# Designing a minibinder against a Pyrodictiaceae exosome protein

How does a small protein grip a surface where greasy and charged side chains lie side by side? This site on an exosome protein from Pyrodictiaceae offers methionines, an isoleucine and a leucine among arginines and acidic residues. Covering nonpolar atoms is generally favorable, but taking water away from a charge is costly unless a partner compensates.

Target sequence: MGMPTRVIRVEIAAHAHATEDVERVEQAVLNIVPEGLRGRVKLETRTVEGHYNNPITRIVARIEGRDAEEFVRGLARRLDEQSRRILAMMLENRYDQRQGKFYLRFSKQDAFLGELRLHDGDDVVHVVITLRGSPSPEKALKALEELGLKA

Starting binder, 91 residues: SSNKKNLSIEEFLELREKYKEELIKLFNEAEAVLKAEKVDEEKIKEILAEVAEIVDKMREIGMEGPEPFVIVEAILQLIKKALEKKKKQQQ

Modelled complex:
């Protein structure tokens, strides 16, 4: 009987292109974070030169430990029952066992407006949820179910 | 790429919400198929046909986002599970 599976880290990231207002993209990243955690999150920004000398700014929020589990609980509370069931089903295809990570994407524009909308297009806020010990898909899904992301 | 690009933004958003609601209904129906004691293969065929029609309609209005297509993914995952269950019931 091994250790129970636990969420140990959440990374929320987005890119701001040279023509975008970095503060709006920062707000989109913060809006993904449940309101009760936002004051505890520090945004990291790094600007790199893209092709054709157009700068791209990457904005990242990192949440660890107990706060990472609270992030998942907060995500589950913000979704209505139907949306939660849909997300839970999608999670089965979004787990990389080699790294122990779930990969989710949300609309960057809707996030700026304060709405959580899953999105598989190009202009997204990435959410990466890391589990302790890279568990099997079944155990990984059960860990998120115990935090409220269940069908 | 349809010549229906004269839709107002409001009309487009209303259609997006409509198709989302239809897909949510089909998601619920797929869940019921998977949960049933015996898998109803004819219902699966009906669900897939309706999903295909909605996808065609979404593409006709140039819909490139986001939320309705992720619901399609979820429906297809449910149907995959139901077909796997059906295969085991035939053995």
């Amino acid at each position: 009987m091994g250790m129970p599976t636990r969420v140990i880290r959440v990374e929320i990231a987005a890119h701001a292109h040279a023509t975008e207002d970095v503060e709006r993209v920062e707000q989109a990243v913060l809006n993904i974070v449940p309101e009760g955690l936002r004051g505890r999150v520090k945004l990291e920004t790094r600007t790199v030169e893209g092709h054709y000398n157009n700068p791209i700014t990457r904005i990242v929020a990192r949440i660890e430990g107990r706060d990472a589990e609270e992030f998942v609980r907060g995500l589950a509370r913000r979704l209505d029952e139907q949306s939660r069931r849909i997300l839970a089903m999608m999670l089965e295809n979004r787990y990389d066992q080699r790294q122990g990570k779930f990969y989710l994407r949300f609309s960057k524009q809707d996030a700026f407006l304060g709405e959580l909308r899953l999105h598989d297009g190009d202009d997204v806020v990435h959410v990466v949820i890391t589990l302790r010990g890279s568990p099997s898909p079944e155990k990984a899904l059960k860990a998120l179910e115990e935090l409220g992301l269940k069908a | 790429s349809s010549n229906k690009k004269n839709l107002s933004i409001e009309e487009f958003l209303e259609l997006r919400e409509k198709y989302k609601e239809e897909l949510i209904k089909l998601f619920n129906e797929a869940e019921a198929v998977l949960k049933a004691e015996k898998v109803d293969e004819e219902k699966i065929k009906e669900i897939l046909a309706e999903v295909a029609e909605i996808v065609d309609k979404m593409r006709e209005i140039g819909m490139e986002g986001p939320e309705p297509f992720v619901i399609v993914e979820a429906i297809l995952q449910l149907i995959k599970k139901a077909l796997e269950k059906k295969k085991k019931q035939q053995q």

All structures and binding effects described here are computed, and none is measured. The binder meets the target with helices 1 and 3. Each candidate is made from, and compared with, the best design so far, which we call the reference. Edits are always to the binder.

## 1. Alanine in place of Val70

Here alanine at position 70, in helix 3, lowers predicted binding. Valine rests against target Met90, Leu118 and Asp120, whereas the alanine candidate cannot be placed reliably on the target. A lone methyl group probably fills too little of this space, and the reference keeps valine.

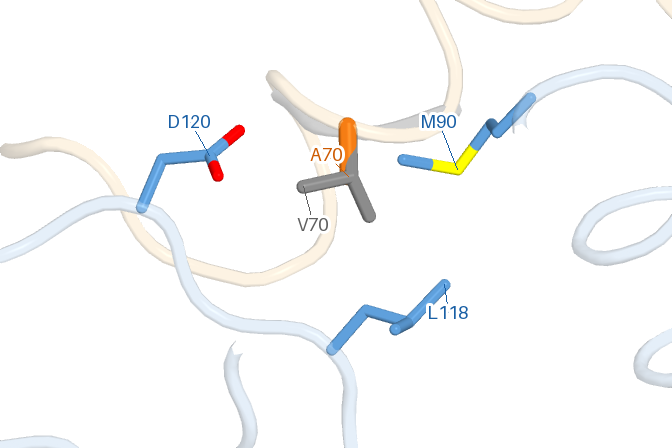
Alanine in place of Val70 near target Met90, Leu118 and Asp120, with the old side chain gray, the new one orange and target residues blue. Throughout, dashed lines are the polar contacts of just the one model drawn; the text follows the consensus of the predictions, so the two can differ.

## 2. Lysine in place of Glu73

Swapped into helix 3 of the reference, lysine greatly boosts predicted binding. Glutamate forms a salt bridge with target Arg94 but sits near the like charge of target Asp120. Lysine reverses both relationships and also leans on target Met90.

Two backbone hydrogen bonds appear as well, from binder Gly65 to target Asp120 and from binder Glu67 to target Leu118, and binder Arg16 settles against target Arg117. Pairing with Asp120 apparently helps seat this whole target loop. Lys73 is carried forward.

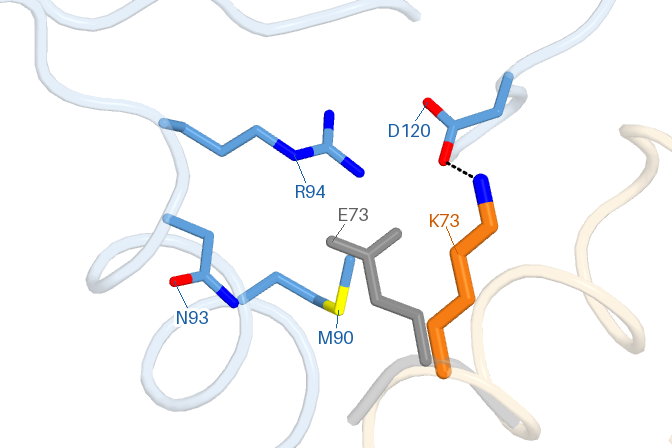
Lysine in place of Glu73, with target Met90, Asn93, Arg94 and Asp120.

## 3. Glutamate in place of Arg16, valine in place of Gly65, histidine in place of Val70

With these edits applied, binding is expected to be sharply reduced. In the reference, Arg16 of helix 1 pairs with target Asp110, loop residue Gly65 bonds to the target backbone, and Val70 nestles against target Met90, Leu118, His119 and Asp120. No dependable complex emerges. Charge reversal or crowding could be responsible, but the effects cannot be separated.

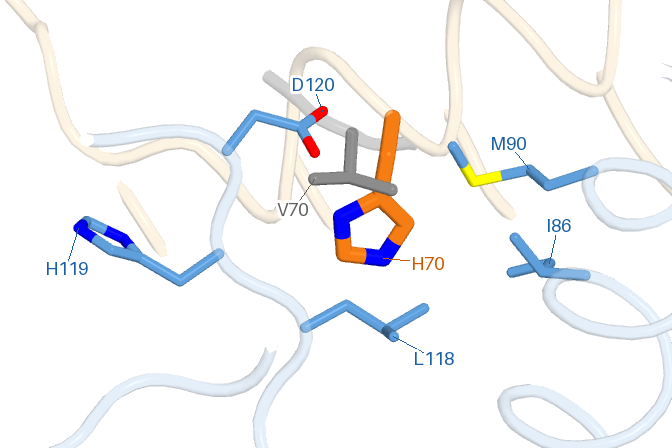
Histidine in place of Val70, with target Ile86, Met90, Leu118, His119 and Asp120.

## 4. Tyrosine in place of Lys73, glutamate in place of Gln77, leucine in place of Lys81

These helix 3 edits are evaluated together, and the prediction is strongly unfavorable. Lys73 and Lys81 form salt bridges with target Asp120 and Glu92, respectively, and Gln77 hydrogen-bonds to target Asn93. The candidate's position on the target is uncertain. Removing two positive charges and adding a negative one plausibly suits those acidic neighbors poorly.

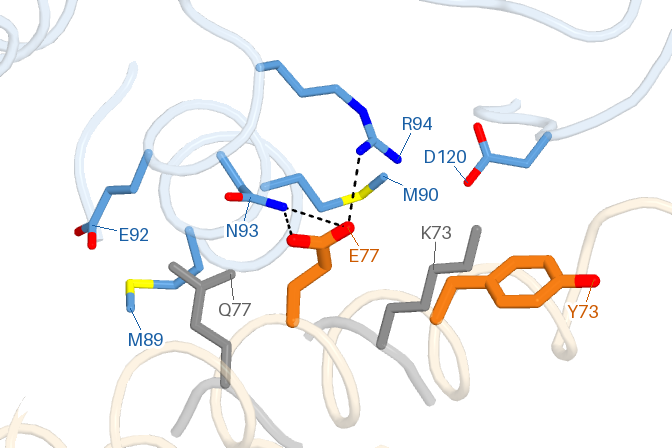
Glutamate in place of Gln77 and tyrosine in place of Lys73, with target Met89, Met90, Glu92, Asn93, Arg94 and Asp120.

## 5. Arginine in place of Phe27

The arginine candidate's affinity is estimated to be far lower than that of the reference. Phenylalanine, in helix 1, lies against target Arg85 and Ile86. Arginine finds no lasting partner, and the binder docks differently. A positive charge is likely unwelcome beside another arginine and a nonpolar isoleucine.

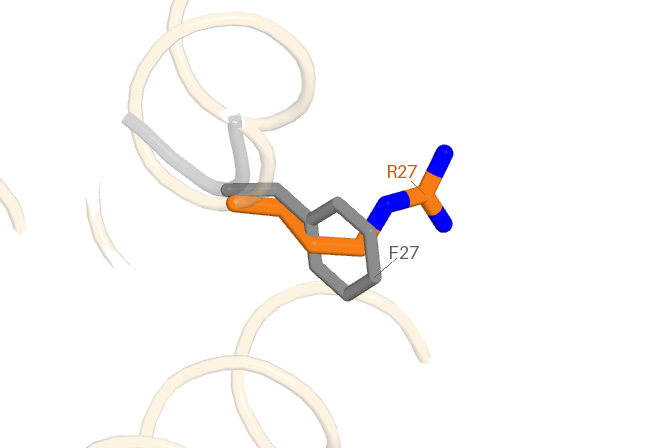
Arginine in place of Phe27, with the old binder laid onto the new pose.

## 6. Methionine in place of Gly65

Modelled binding with methionine in this loop trails far behind that of the reference. The backbone bond to target Asp120 disappears, and methionine supplies no stable contact in exchange. Binder Glu67 also loses its bond to target Leu118, and binder Arg16 its packing against target Arg117. Glycine, having no side chain, may permit a close approach or a backbone shape that methionine resists.

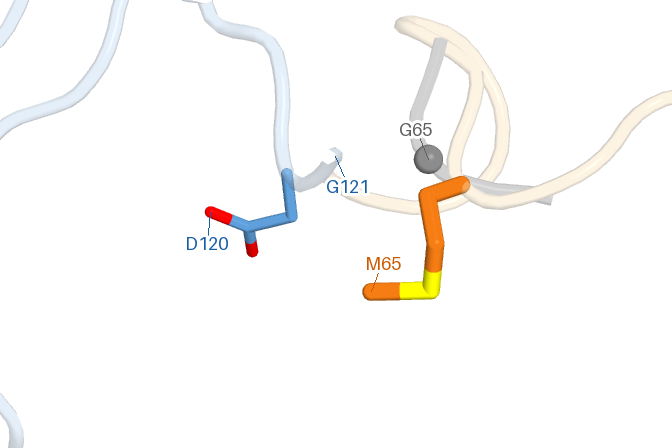
Methionine in place of Gly65, with target Asp120 and Gly121.

## 7. Glutamine in place of Glu17, leucine in place of Phe27, methionine in place of Leu78

Here the three edits lower predicted binding steeply. In helix 1 of the reference, Glu17 pairs with target Arg117 and Phe27 covers target Arg85 and Ile86, while Leu78 of helix 3 meets target Met89. The candidate has no trustworthy bound arrangement. Each edit looks conservative, yet together they remove a charge and reshape two nonpolar contacts, any of which might matter.

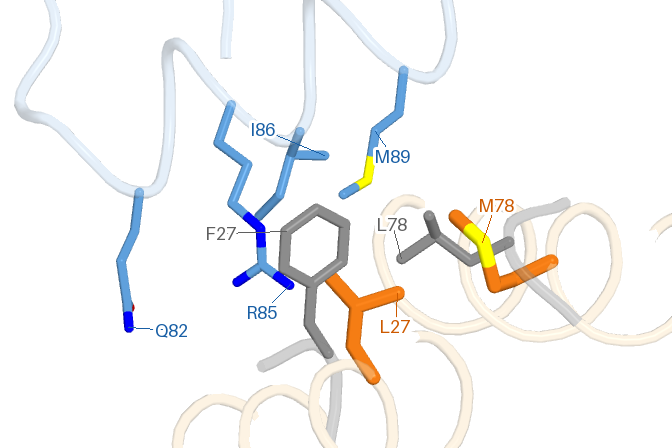
Leucine in place of Phe27 and methionine in place of Leu78, with target Gln82, Arg85, Ile86 and Met89.

## 8. Glutamate in place of Pro66

Swapped into the reference's loop, glutamate gives predicted binding a large boost. Like proline, it rests on target His119, though it brings a like charge near target Asp110. The backbone of binder Gly65 gains a hydrogen bond to His119, and binder Phe27 now reaches target Met89.

The charge does not explain the gain. Proline's ring restricts the backbone, so its removal may let the loop fit better. This candidate becomes the reference.

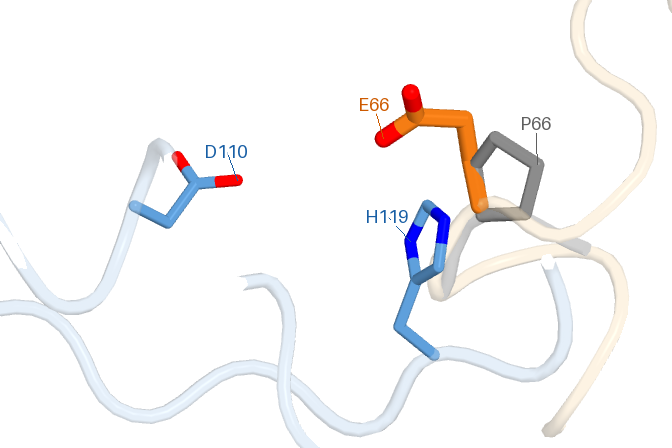
Glutamate in place of Pro66, with target Asp110 and His119.

## 9. Glutamine in place of Glu22

With this helix 1 edit applied, binding is predicted to be maintained. Neither side chain makes a persistent target contact, which probably explains why losing the charge matters little. The reference keeps Glu22.

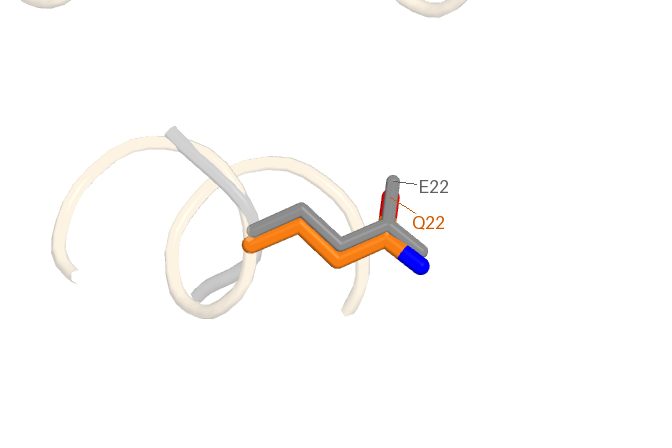
Glutamine in place of Glu22, with no target residue close enough to draw.

## 10. Aspartate in place of Glu31, glycine in place of Ala74, asparagine in place of Lys81

The computed verdict on this combination is unfavorable. In helix 1, aspartate preserves the salt bridge with target Arg85. In helix 3, glycine only grazes target Met89 and Met90, where alanine fits against both. Asparagine trades lysine's salt bridge with target Glu92 for a hydrogen bond and gives up Met89, as does binder Phe27. Thinner coverage of the methionines is a plausible cause, though no edit is isolated.

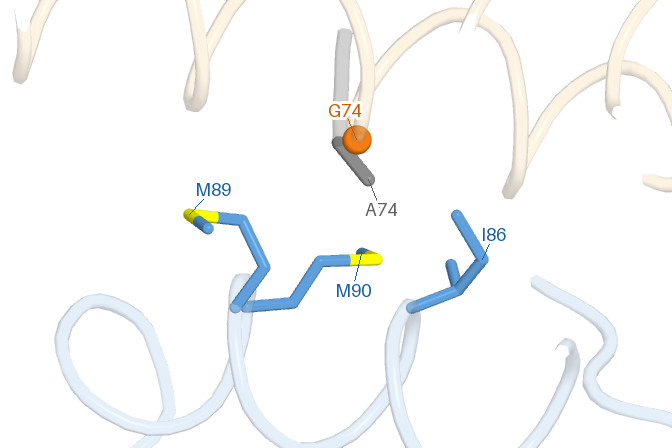
Glycine in place of Ala74, with target Ile86, Met89 and Met90.

## 11. Lysine in place of Arg16, threonine in place of Gly65, glutamine in place of Ala74

This candidate's affinity is estimated to be much lower than that of the reference. The original residues engage target Asp110 and Arg117, His119 and Asp120, and Met89 and Met90, respectively. No reliable structure shows what their replacements do. Enlarging two very small interface residues may cause crowding, and the lysine may contribute too.

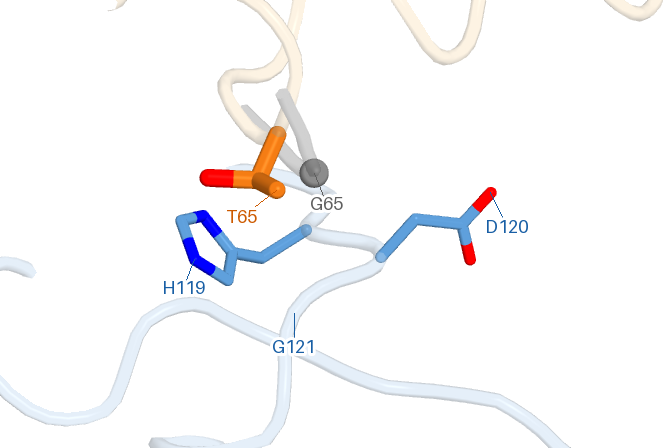
Threonine in place of Gly65, with target His119, Asp120 and Gly121.

## 12. Methionine in place of Arg16

Predicted binding with methionine falls far short of the reference's. Arginine forms a salt bridge with target Asp110 and lies against target Arg117 despite their like charges. Methionine holds neither, and binder Phe27 slips off target Met89. A long side chain without the charged tip seems insufficient.

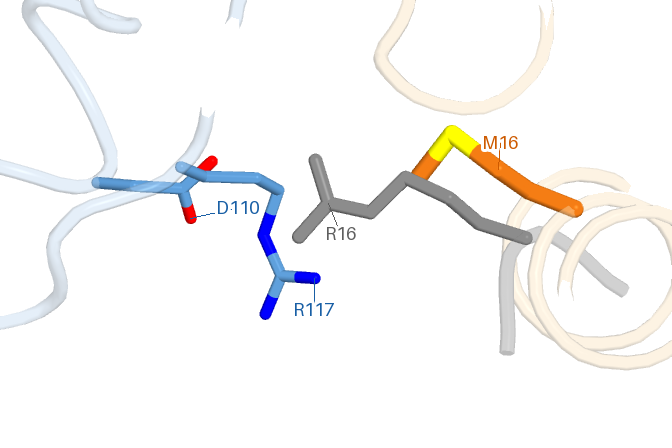
Methionine in place of Arg16, with target Asp110 and Arg117.

## 13. Lysine in place of Arg16

Here lysine alone lowers modelled binding. It retains the positive charge but only brushes target Asp110, and a new backbone bond between binder Gly65 and target Gly121 does not compensate. Arginine's longer reach and broad, hydrogen-bonding guanidinium group appear to matter beyond its charge.

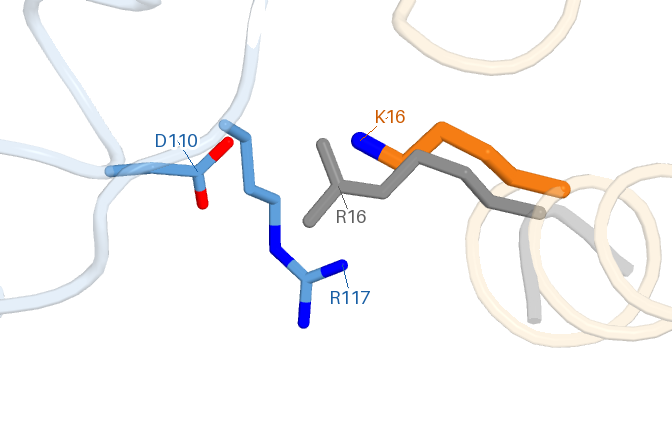
Lysine in place of Arg16, with target Asp110 and Arg117.

## 14. Tyrosine in place of Glu66

Swapped into the reference, tyrosine leaves predicted binding about the same. It keeps the contact with target His119 and removes the like charge near target Asp110, while binder Lys73 comes near the like charge of target Arg94. That such different side chains perform alike suggests the earlier gain comes from losing proline. Glu66 stays.

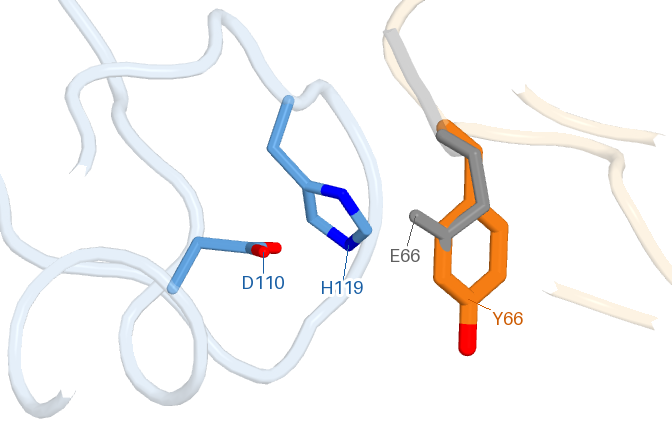
Tyrosine in place of Glu66, with target Asp110 and His119.

## 15. Tyrosine in place of Arg16

With tyrosine at position 16, expected binding is greatly reduced. The ring scarcely reaches target Arg117 and cannot replace the salt bridge with target Asp110. Binder Glu17 also loses its bridge to Arg117, and binder Phe27 its contact with target Met89. As with methionine and lysine, losing the Asp110 pairing is a likely cause.

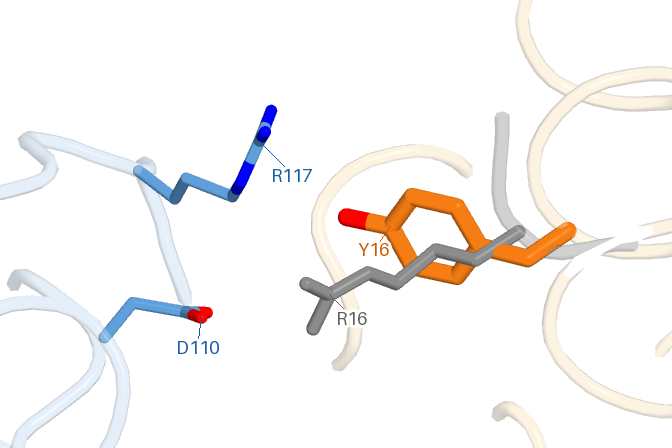
Tyrosine in place of Arg16, with target Asp110 and Arg117.

## 16. Leucine in place of Asn28

This helix 1 edit is evaluated for its effect on binding, and the prediction is neutral. Asparagine hydrogen-bonds to target Arg85, which leucine merely skims, and binder Phe27 again loses target Met89. Neither contact therefore seems essential, a caution against blaming earlier losses on the Phe27 contact with Met89. The reference keeps Asn28.

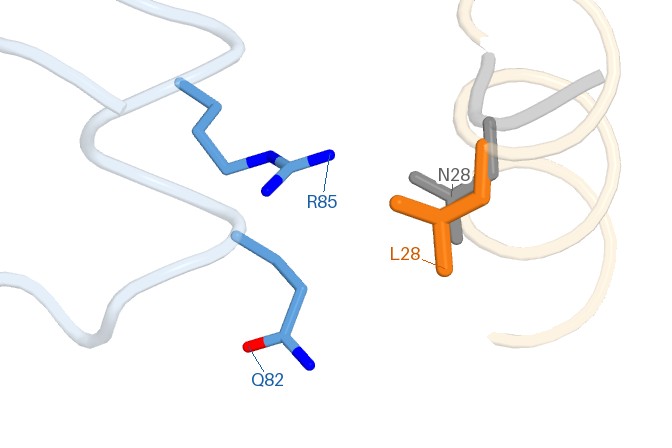
Leucine in place of Asn28, with target Gln82 and Arg85.

## 17. Alanine in place of Leu23, glutamate in place of Lys35, leucine in place of Gln77

This candidate's affinity is estimated to be higher than that of the reference. Positions 23 and 35, in helix 1, make no sustained target contact before or after. In helix 3, Gln77 rests on target Met89 and hydrogen-bonds to its backbone and to target Glu92 and Asn93. Leucine gives up those bonds and lies across target Met89, Met90 and Asn93. Binder Arg16 stops packing against target Arg117 but keeps its salt bridge.

Better burial of the methionines is a reasonable explanation, although indirect effects of the other two edits cannot be excluded. All three are carried forward.

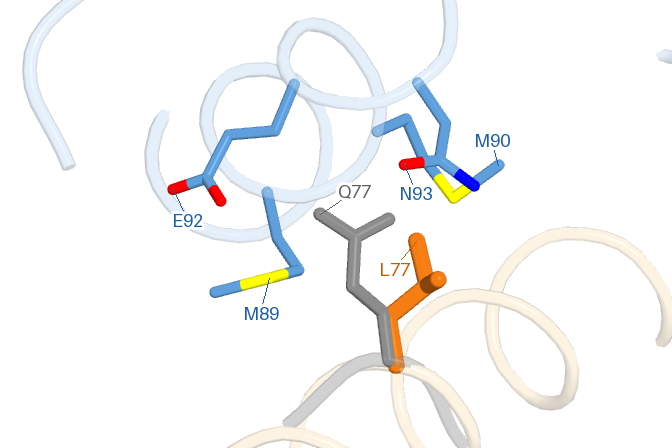
Leucine in place of Gln77, with target Met89, Met90, Glu92 and Asn93.

## The resulting design

The best design overall: SSNKKNLSIEEFLELREKYKEEAIKLFNEAEAVLEAEKVDEEKIKEILAEVAEIVDKMREIGMEGEEPFVIVKAILLLIKKALEKKKKQQQ

It differs from the start by Ala23, Glu35, Glu66, Lys73 and Leu77. Its predicted binding is far better, and its interface is modelled with confidence.

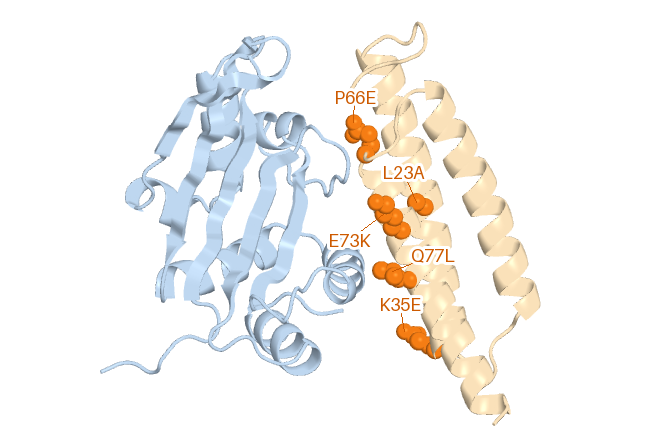
The whole final complex, with the target pale blue, the binder pale orange and side chains that differ from the start as orange spheres.

## What this target wants from a binder

The predictions favor a fitted nonpolar surface over target Ile86, Met89, Met90 and Leu118. The binder supplies an aromatic ring at 27, valine at 70, isoleucine at 71, a small alanine at 74 and leucines at 77 and 78. Support for 74, 77 and 78 comes from combined edits, and 71 is untested.

Around that surface, they favor arginine at binder position 16 for target Asp110 and lysine at 73 for target Asp120. Binder Glu31, Glu67 and Lys81 add salt bridges to target Arg85, Arg117 and Glu92, respectively, though their separate worth is unknown. In the binder's loop, the preference is for glycine at 65, bonding to the target backbone, followed by glutamate or tyrosine rather than proline. Positions 22 and 28 tolerate the edits tried.

The predictions argue against shrinking binder Val70, putting a positive charge at 27, adding bulk at 65, leaving an acid at 73, or replacing Arg16, even with lysine.